The target is bacterial holo-[acyl-carrier-protein] synthase.

Target sequence: MLGCDIIEIERIEKSILKFGDNFLKHILSDNEIVLYNKRGKKAEFAAGRFAAKEAVSKALGTGIGIDYRFTDIEILPNEHGKPYVYLKSQKKENIEISISHSRMNAVAVCIIKEAE

Starting binder: NNYKSMDEIDQAEYLKYNVYAAGNPISAAAVIYHILKDGEVKKLSKKNVKALKDHLKYAYEDKGMSKRLYKAVLKEIKKLQ

Modelled complex:
Amino acid sequence: MLGCDIIEIERIEKSILKFGDNFLKHILSDNEIVLYNKRGKKAEFAAGRFAAKEAVSKALGTGIGIDYRFTDIEILPNEHGKPYVYLKSQKKENIEISISHSRMNAVAVCIIKEAE
Amino acid sequence: NNYKSMDEIDQAEYLKYNVYAAGNPISAAAVIYHILKDGEVKKLSKKNVKALKDHLKYAYEDKGMSKRLYKAVLKEIKKLQ
Repeated sequence: MLGCDIIEIERIEKSILKFGDNFLKHILSDNEIVLYNKRGKKAEFAAGRFAAKEAVSKALGTGIGIDYRFTDIEILPNEHGKPYVYLKSQKKENIEISISHSRMNAVAVCIIKEAE
Repeated sequence: NNYKSMDEIDQAEYLKYNVYAAGNPISAAAVIYHILKDGEVKKLSKKNVKALKDHLKYAYEDKGMSKRLYKAVLKEIKKLQ
């Protein structure tokens, strides 16, 4: 199953500039906010996570909504920097995510592999 | 940077920025639902409530938002009146 999303970094940047952590807490989990801070509080990090969570929700077929808020989907690296997806704190090794960004946009692709 | 406490925040502008940042009207509606359900925004002017309802209706009628999410967000918005 596939999901993909793209977002303008400027949209995220303006919201961070205006509302800071009050905005970020609706997109990033507490663990991801720690990482965001460690990586220099860059808007492209938050935009990348936003695009990634949208991509995951599309691949799941549930979408972001009542049952899954953005912070229920976490993307956290291991010690080598490889991103892993957690759904409601459960690690999902069959969900693979790739995040890239340019100067102006962040893009993410999600593949959910069939588990047998 | 200009981070503020929730007591200092213009609640209508706070919601608007969350809507526009999402870039996807369905995801924006979900963020709004959780902001309202969590009690972070309790008062909006009639003008702002109407604008929010209009955007929600657009997302439901034109962009494929589920009826379940649409009704849930609308219920929370009505509590602000």

Nothing here is measured in a lab: the structures are predicted, and each effect is judged by a computed score.

Round 1 makes the mutation Asp38→Tyr in helix 2 of the binder, and the result is a large predicted loss. Asp38 forms a salt bridge with the target's Arg69. With tyrosine there, the binder cannot be placed on the target with confidence, so there are no new contacts to read. Losing the charge pair is a plausible cause, though the bulk of the ring could also matter. The starting sequence remains the working design.

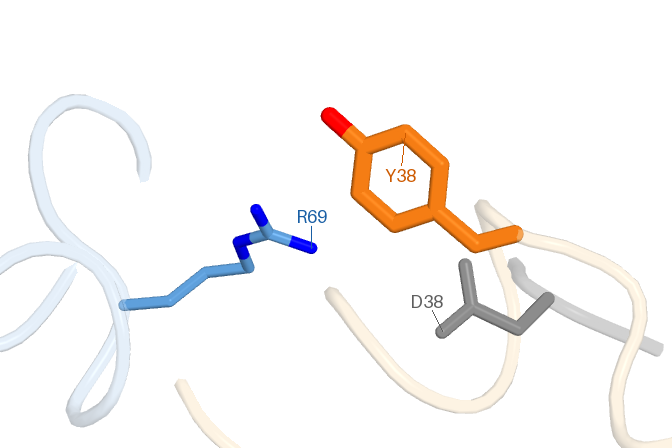
Asp38→Tyr, with the old side chain in gray, the new one in orange and the target's Arg69 in blue. Throughout, dashed lines are the polar contacts of just the one model drawn; some don't hold up in repeat predictions, and the text doesn't count them.

Round 2 tries Ser5→Thr, in the loop near the binder's N-terminus, and the score is essentially unchanged. Neither residue keeps up a contact with the target, so the extra methyl group probably has little to act on. Serine stays.

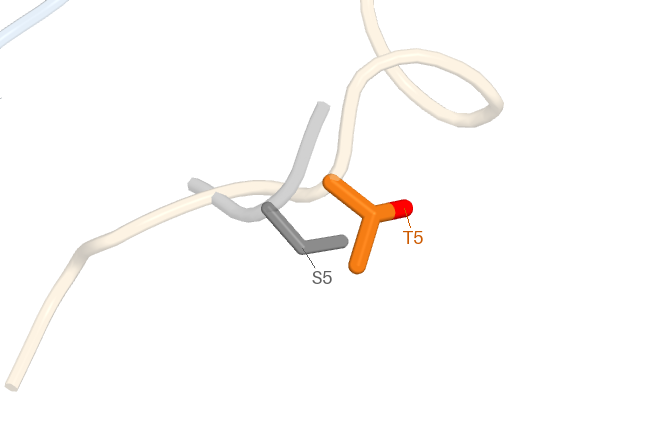
Ser5→Thr, with no target residue near enough to be drawn.

In round 3, His34→Trp in helix 2 gives a better predicted binder. Histidine hydrogen-bonds to the backbone of the target's Gly65 and rests against its Ile66 and Arg69. Tryptophan preserves all of this, although the binder's Ala30 loses touch with target Gly65. Since position 34 keeps the same partners, the contacts alone do not explain the gain. One reading is that the indole retains a ring NH as donor while covering the same patch with a broader surface. Trp34 enters the working design.

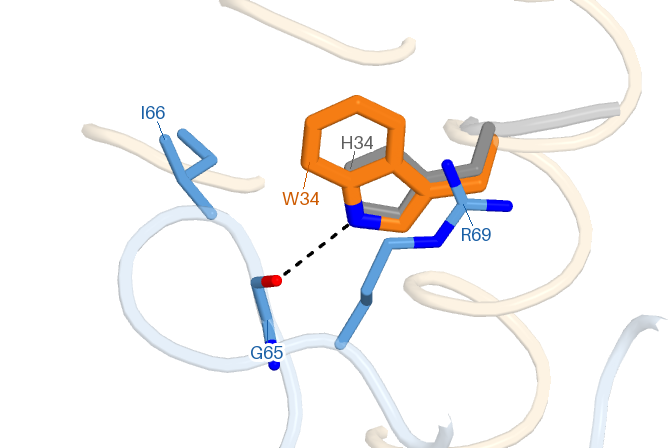
His34→Trp beside the target's Gly65, Ile66 and Arg69.

Round 4 changes the same position again, Trp34→Lys, and the variant is far inferior by the score. No reliable arrangement of the complex emerges. Lysine offers a flexible chain in place of the flat ring that lay against the target's Ile66 and Arg69, and it would bring a positive charge near that arginine. Either could contribute. Trp34 is kept.

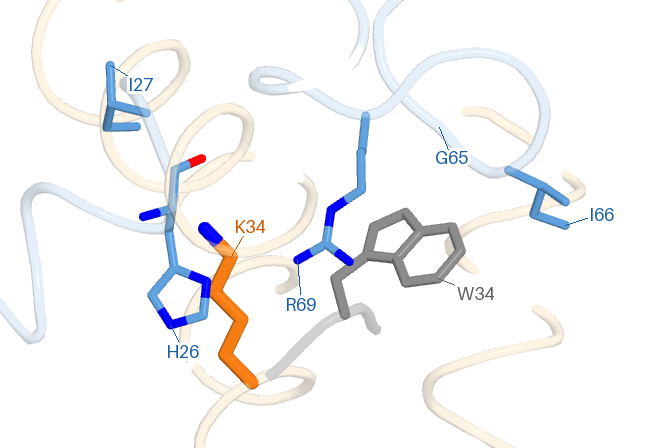
Trp34→Lys laid onto the earlier design's pose, with the target's His26, Ile27, Gly65, Ile66 and Arg69.

Round 5, Glu40→Met in the loop after helix 2, brings a predicted loss. Glutamate makes a salt bridge with the target's Lys25 and a hydrogen bond to its His26. Methionine makes neither and lies against target Asn22 instead. Elsewhere, the binder's Tyr3 and Tyr20 lose contact with the target's Asp21 and Lys14, respectively. A nonpolar contact seems a poor exchange for the polar pairing, and Glu40 stays.

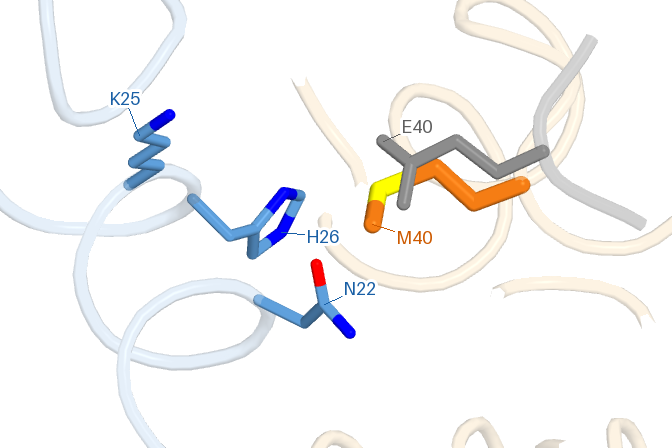
Glu40→Met near the target's Asn22, Lys25 and His26.

Round 6 puts Leu69→Gln into helix 4 and yields a poorer predicted binder. Leucine sits against the target's Ile66, whereas glutamine only grazes Ile64 and Gly65 in the same target loop. The hydrogen bond from binder Asn24 to target Glu54 also goes, as does the contact of binder Tyr20 with target Lys14. A polar amide is probably a worse partner than leucine for this hydrophobic stretch. The mutation is dropped.

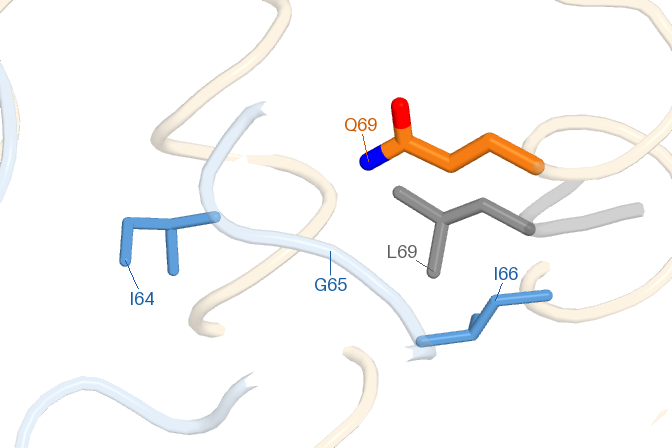
Leu69→Gln with the target's Ile64, Gly65 and Ile66.

In round 7, Trp34→Gln causes a large predicted loss. The binder's placement becomes too uncertain to interpret. In principle glutamine could donate a hydrogen bond to the backbone of target Gly65, as tryptophan does, so the result suggests that carrying a donor is not enough without the ring. The working design is unchanged.

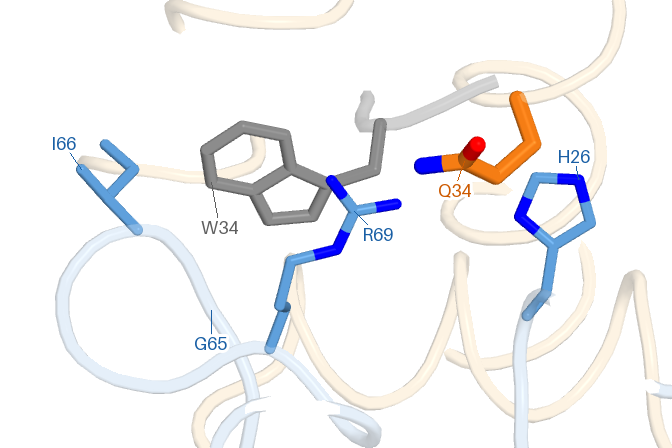
Trp34→Gln superimposed on the earlier design's pose, with the target's His26, Gly65, Ile66 and Arg69.

Round 8 tests Glu40→Gln, which is inferior by the score. Glutamine has nearly the shape of glutamate, and it still hydrogen-bonds to the target's His26 and leans on it, but the salt bridge to target Lys25 is gone. The binder's Tyr3 and Tyr20 lose the same contacts as in round 5. Taken together, the two neutral replacements point to the negative charge as the useful feature, and Glu40 is retained.

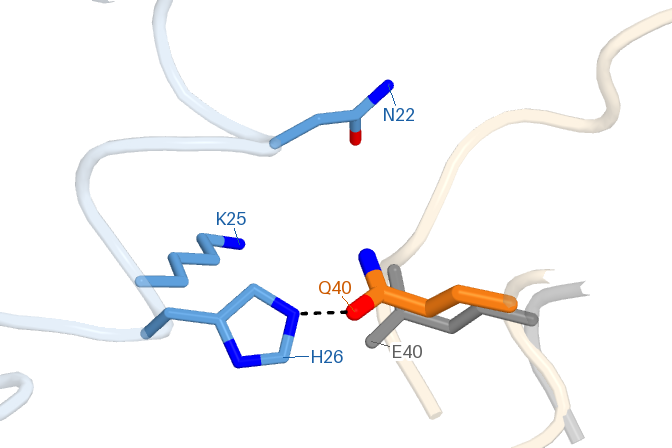
Glu40→Gln alongside the target's Asn22, Lys25 and His26.

Round 9 turns to helix 1 with Tyr14→Phe, a predicted gain. Tyrosine lies against the target's Phe19 and Asn22 and hydrogen-bonds to its His26 and to the backbone of Asn22. Phenylalanine gives up those bonds but nestles against all three residues. Further away, the binder's Ala22, Ser27 and Ala30 pick up contacts with the target's Phe50, Phe70 and Gly65, respectively, while binder Tyr20 parts from target Lys14 and binder Ala72 from target Ile66.

Removing the hydroxyl may let the ring, and the binder around it, settle more comfortably. A hydrogen bond at an interface need not be a net benefit, because its partners must first give up their bonds to water. Phe14 is carried forward along with Trp34.

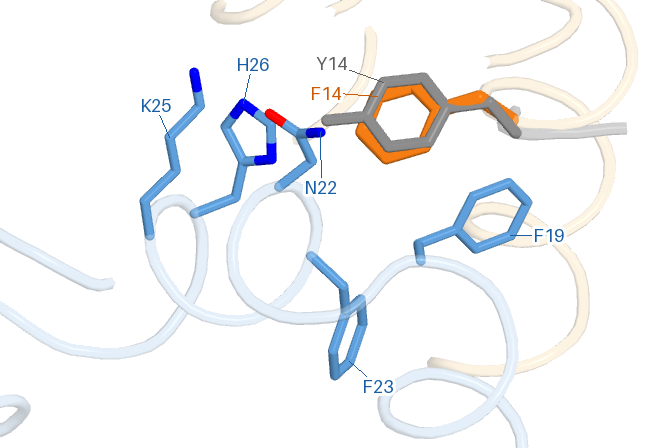
Tyr14→Phe among the target's Phe19, Asn22, Phe23, Lys25 and His26.

With Trp34→Asn, round 10 produces a much poorer predicted binder. The model offers no dependable picture of this complex. Asparagine is small and polar, and it presumably cannot both reach the backbone of target Gly65 and cover the target's Ile66 and Arg69 as a ring does. Tryptophan remains in place.

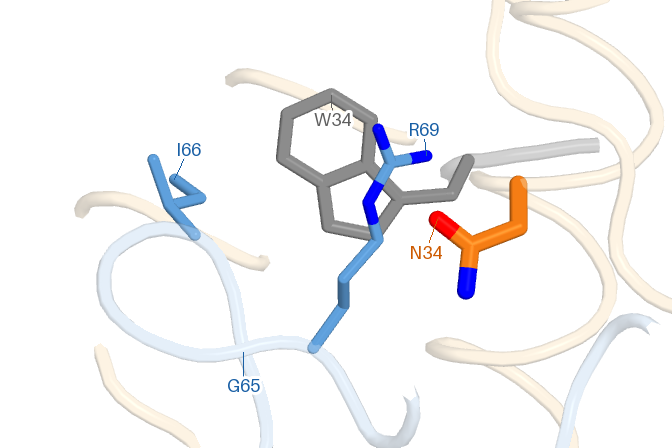
Trp34→Asn overlaid on the earlier design's pose, with the target's Gly65, Ile66 and Arg69.

Round 11 introduces Leu69→Tyr, and the predicted loss is large. Tyrosine keeps leucine's contact with the target's Ile66 and also touches Gly65, while the binder's Ala72 regains target Ile66. However, binder Ala22 and Ser27 come away from the target's Phe50 and Phe70. The larger side chain may fit only by shifting the binder, so that contacts added locally are paid for elsewhere. Leu69 stays.

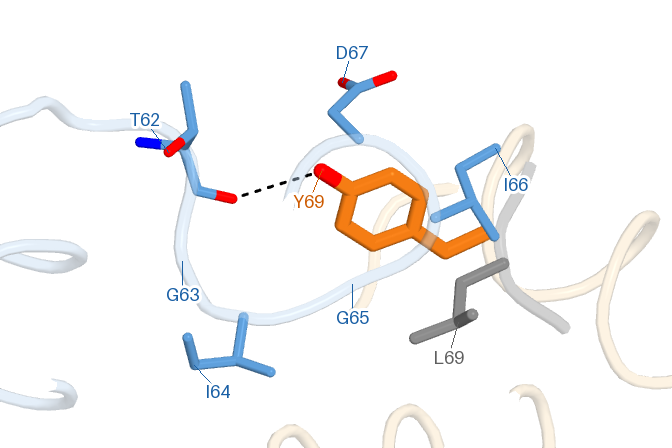
Leu69→Tyr next to the target's residues Thr62 through Asp67.

Round 12, Ser27→Arg in helix 2, is far inferior by the score. Serine hydrogen-bonds to the target's Glu54 and fits against its Ile64 and Phe70. Arginine instead forms a salt bridge with target Asp5 and lies along Phe50 and Phe70, leaving Glu54 and Ile64 behind. The binder's Ala22 and Ala30 lose their contacts with target Phe50 and Gly65, while its Tyr20 and Ala72 recover theirs with target Lys14 and Ile66. The site appears to suit a small polar residue, and a new salt bridge does not make up for the rearrangement. Ser27 is kept.

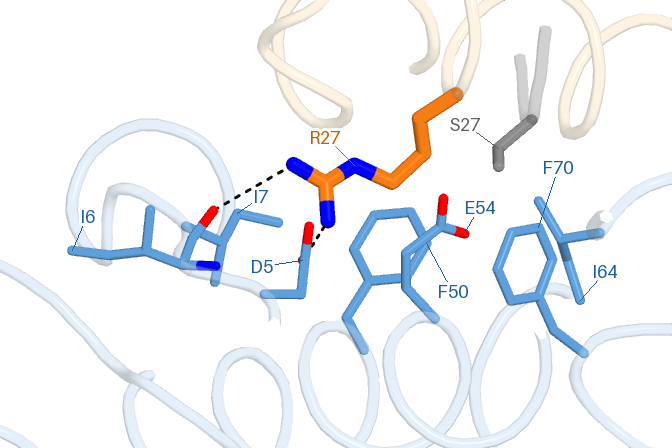
Ser27→Arg with target residues including Asp5, Phe50, Glu54, Ile64 and Phe70.

In round 13, Trp34→Arg makes a far poorer predicted binder. Arginine touches the target's Gly65, Arg69 and Phe70, but lacks tryptophan's hydrogen bond to the Gly65 backbone and its contact with Ile66. Binder Ser27 and Ala30 also separate from target Phe70 and Gly65, and the salt bridge between binder Glu40 and target Lys25 breaks. Size alone seems unable to replace the aromatic ring, and a positive charge beside target Arg69 may add to the cost. The working design keeps Trp34.

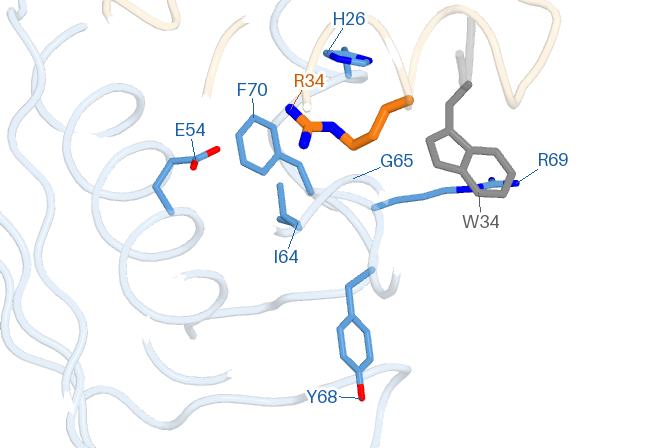
Trp34→Arg amid target residues including His26, Gly65, Arg69 and Phe70.

Round 14 makes Glu13→Ala in helix 1, with no appreciable change in the score. In the working design, Glu13 forms a salt bridge with the target's Lys18, whereas alanine merely brushes target Phe19. This charge pair apparently adds little, perhaps because water competes well for both partners. Compare Glu40: salt bridges that look alike in a model can differ in value. The mutation is not adopted.

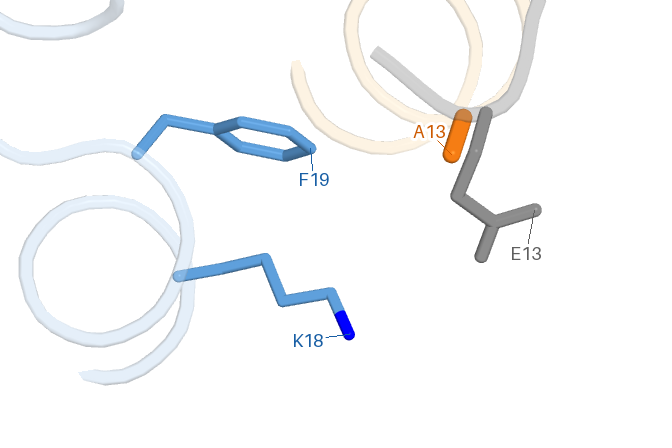
Glu13→Ala with the target's Lys18 and Phe19.

Round 15 tries Asn18→Leu, also in helix 1, and the variant is superior by the score. Both side chains rest on the target's Phe23, but leucine presents hydrocarbon to that ring and likely avoids the cost of burying an amide. New contacts appear elsewhere: binder Met6 meets target Asn22, the backbone of binder Gly23 hydrogen-bonds to target Glu54, and binder Asn24 hydrogen-bonds to target Asp5. The binder's Ala30 loses target Gly65. Leu18 joins Phe14 and Trp34 in the working design.

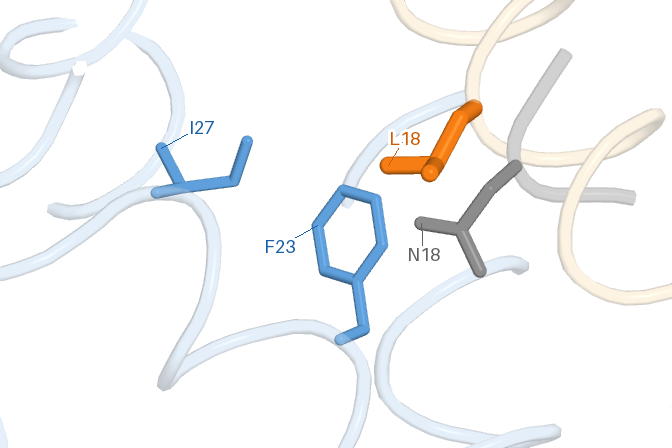
Asn18→Leu beside the target's Phe23 and Ile27.

Round 16, Leu69→Phe, ends in a predicted loss. Phenylalanine touches the target's Gly65 and Ile66, just as leucine now does, but the binder's Asn24 loses its hydrogen bond to target Asp5 and its backbone bond to target Glu54. As with tyrosine, a ring here may disturb distant parts of the interface. Together with the glutamine result, this suggests that both shape and hydrophobicity count. Leucine is retained.

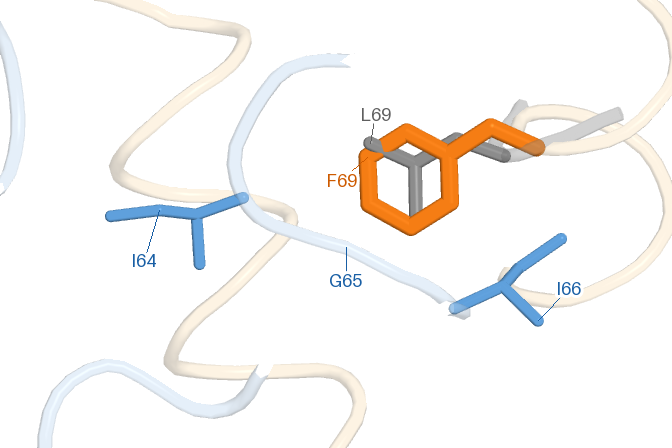
Leu69→Phe near the target's Ile64, Gly65 and Ile66.

In round 17, Gly23→Glu in the loop between helices 1 and 2 gives a poorer predicted binder. Glycine's backbone hydrogen bond to the target's Glu54 is lost. Glutamate gains a salt bridge with target Arg11, but also comes close to the like charge of target Glu8. In addition, binder Asn24 loses its bond to target Asp5, and binder Ala30 its contact with target Ile64. Repulsion, a loop that needs glycine's conformational freedom, or both may outweigh the new pairing. Gly23 stays.

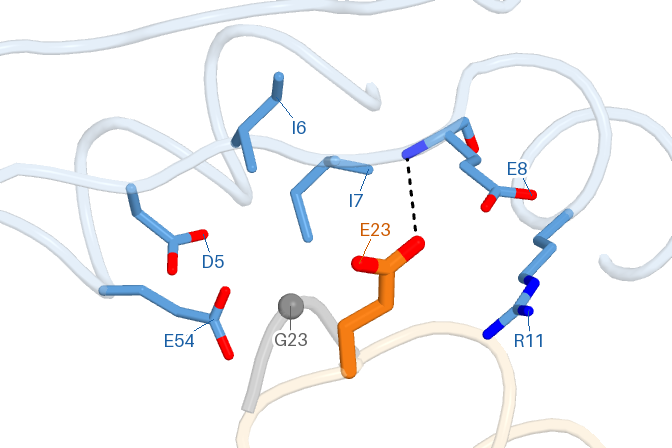
Gly23→Glu with target residues including Asp5, Glu8, Arg11 and Glu54.

The best design overall is Tyr14→Phe/Asn18→Leu/His34→Trp, a far better predicted binder than the starting sequence, with a confidently modelled interface.

Final binder: NNYKSMDEIDQAEFLKYLVYAAGNPISAAAVIYWILKDGEVKKLSKKNVKALKDHLKYAYEDKGMSKRLYKAVLKEIKKLQ

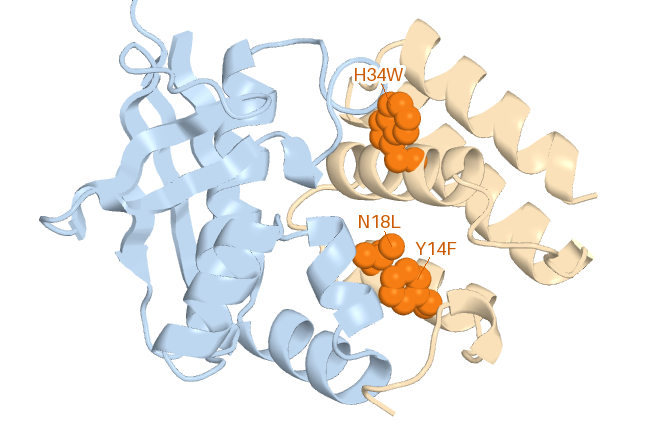
The whole final complex, with the target in pale blue, the binder in pale orange and the side chains from Tyr14→Phe/Asn18→Leu/His34→Trp as orange spheres.

Against this target, the predictions favor well-fitted hydrophobic side chains on two patches. On the target helix bearing Phe19, Asn22, Phe23 and His26, they prefer phenylalanine to tyrosine at binder position 14 and leucine to asparagine at 18. On the target loop from Ile64 to Arg69, they favor an aromatic ring with an NH donor at binder position 34, tryptophan above histidine, and the aliphatic leucine at 69.

Around these patches, they favor acidic residues at binder positions 38 and 40, facing the target's Arg69 and Lys25. Near target Glu54 they favor keeping the binder's small Gly23 and Ser27, although positions 23, 27 and 38 each rest on a single substitution. The binder tolerates threonine at 5 and alanine at 13 without benefit.

The changes to avoid, by these predictions, are basic or amide side chains at binder position 34, a polar amide or an aromatic ring at 69, neutral replacements for Asp38 or Glu40, and long charged side chains at 23 or 27, even when they offer a new salt bridge.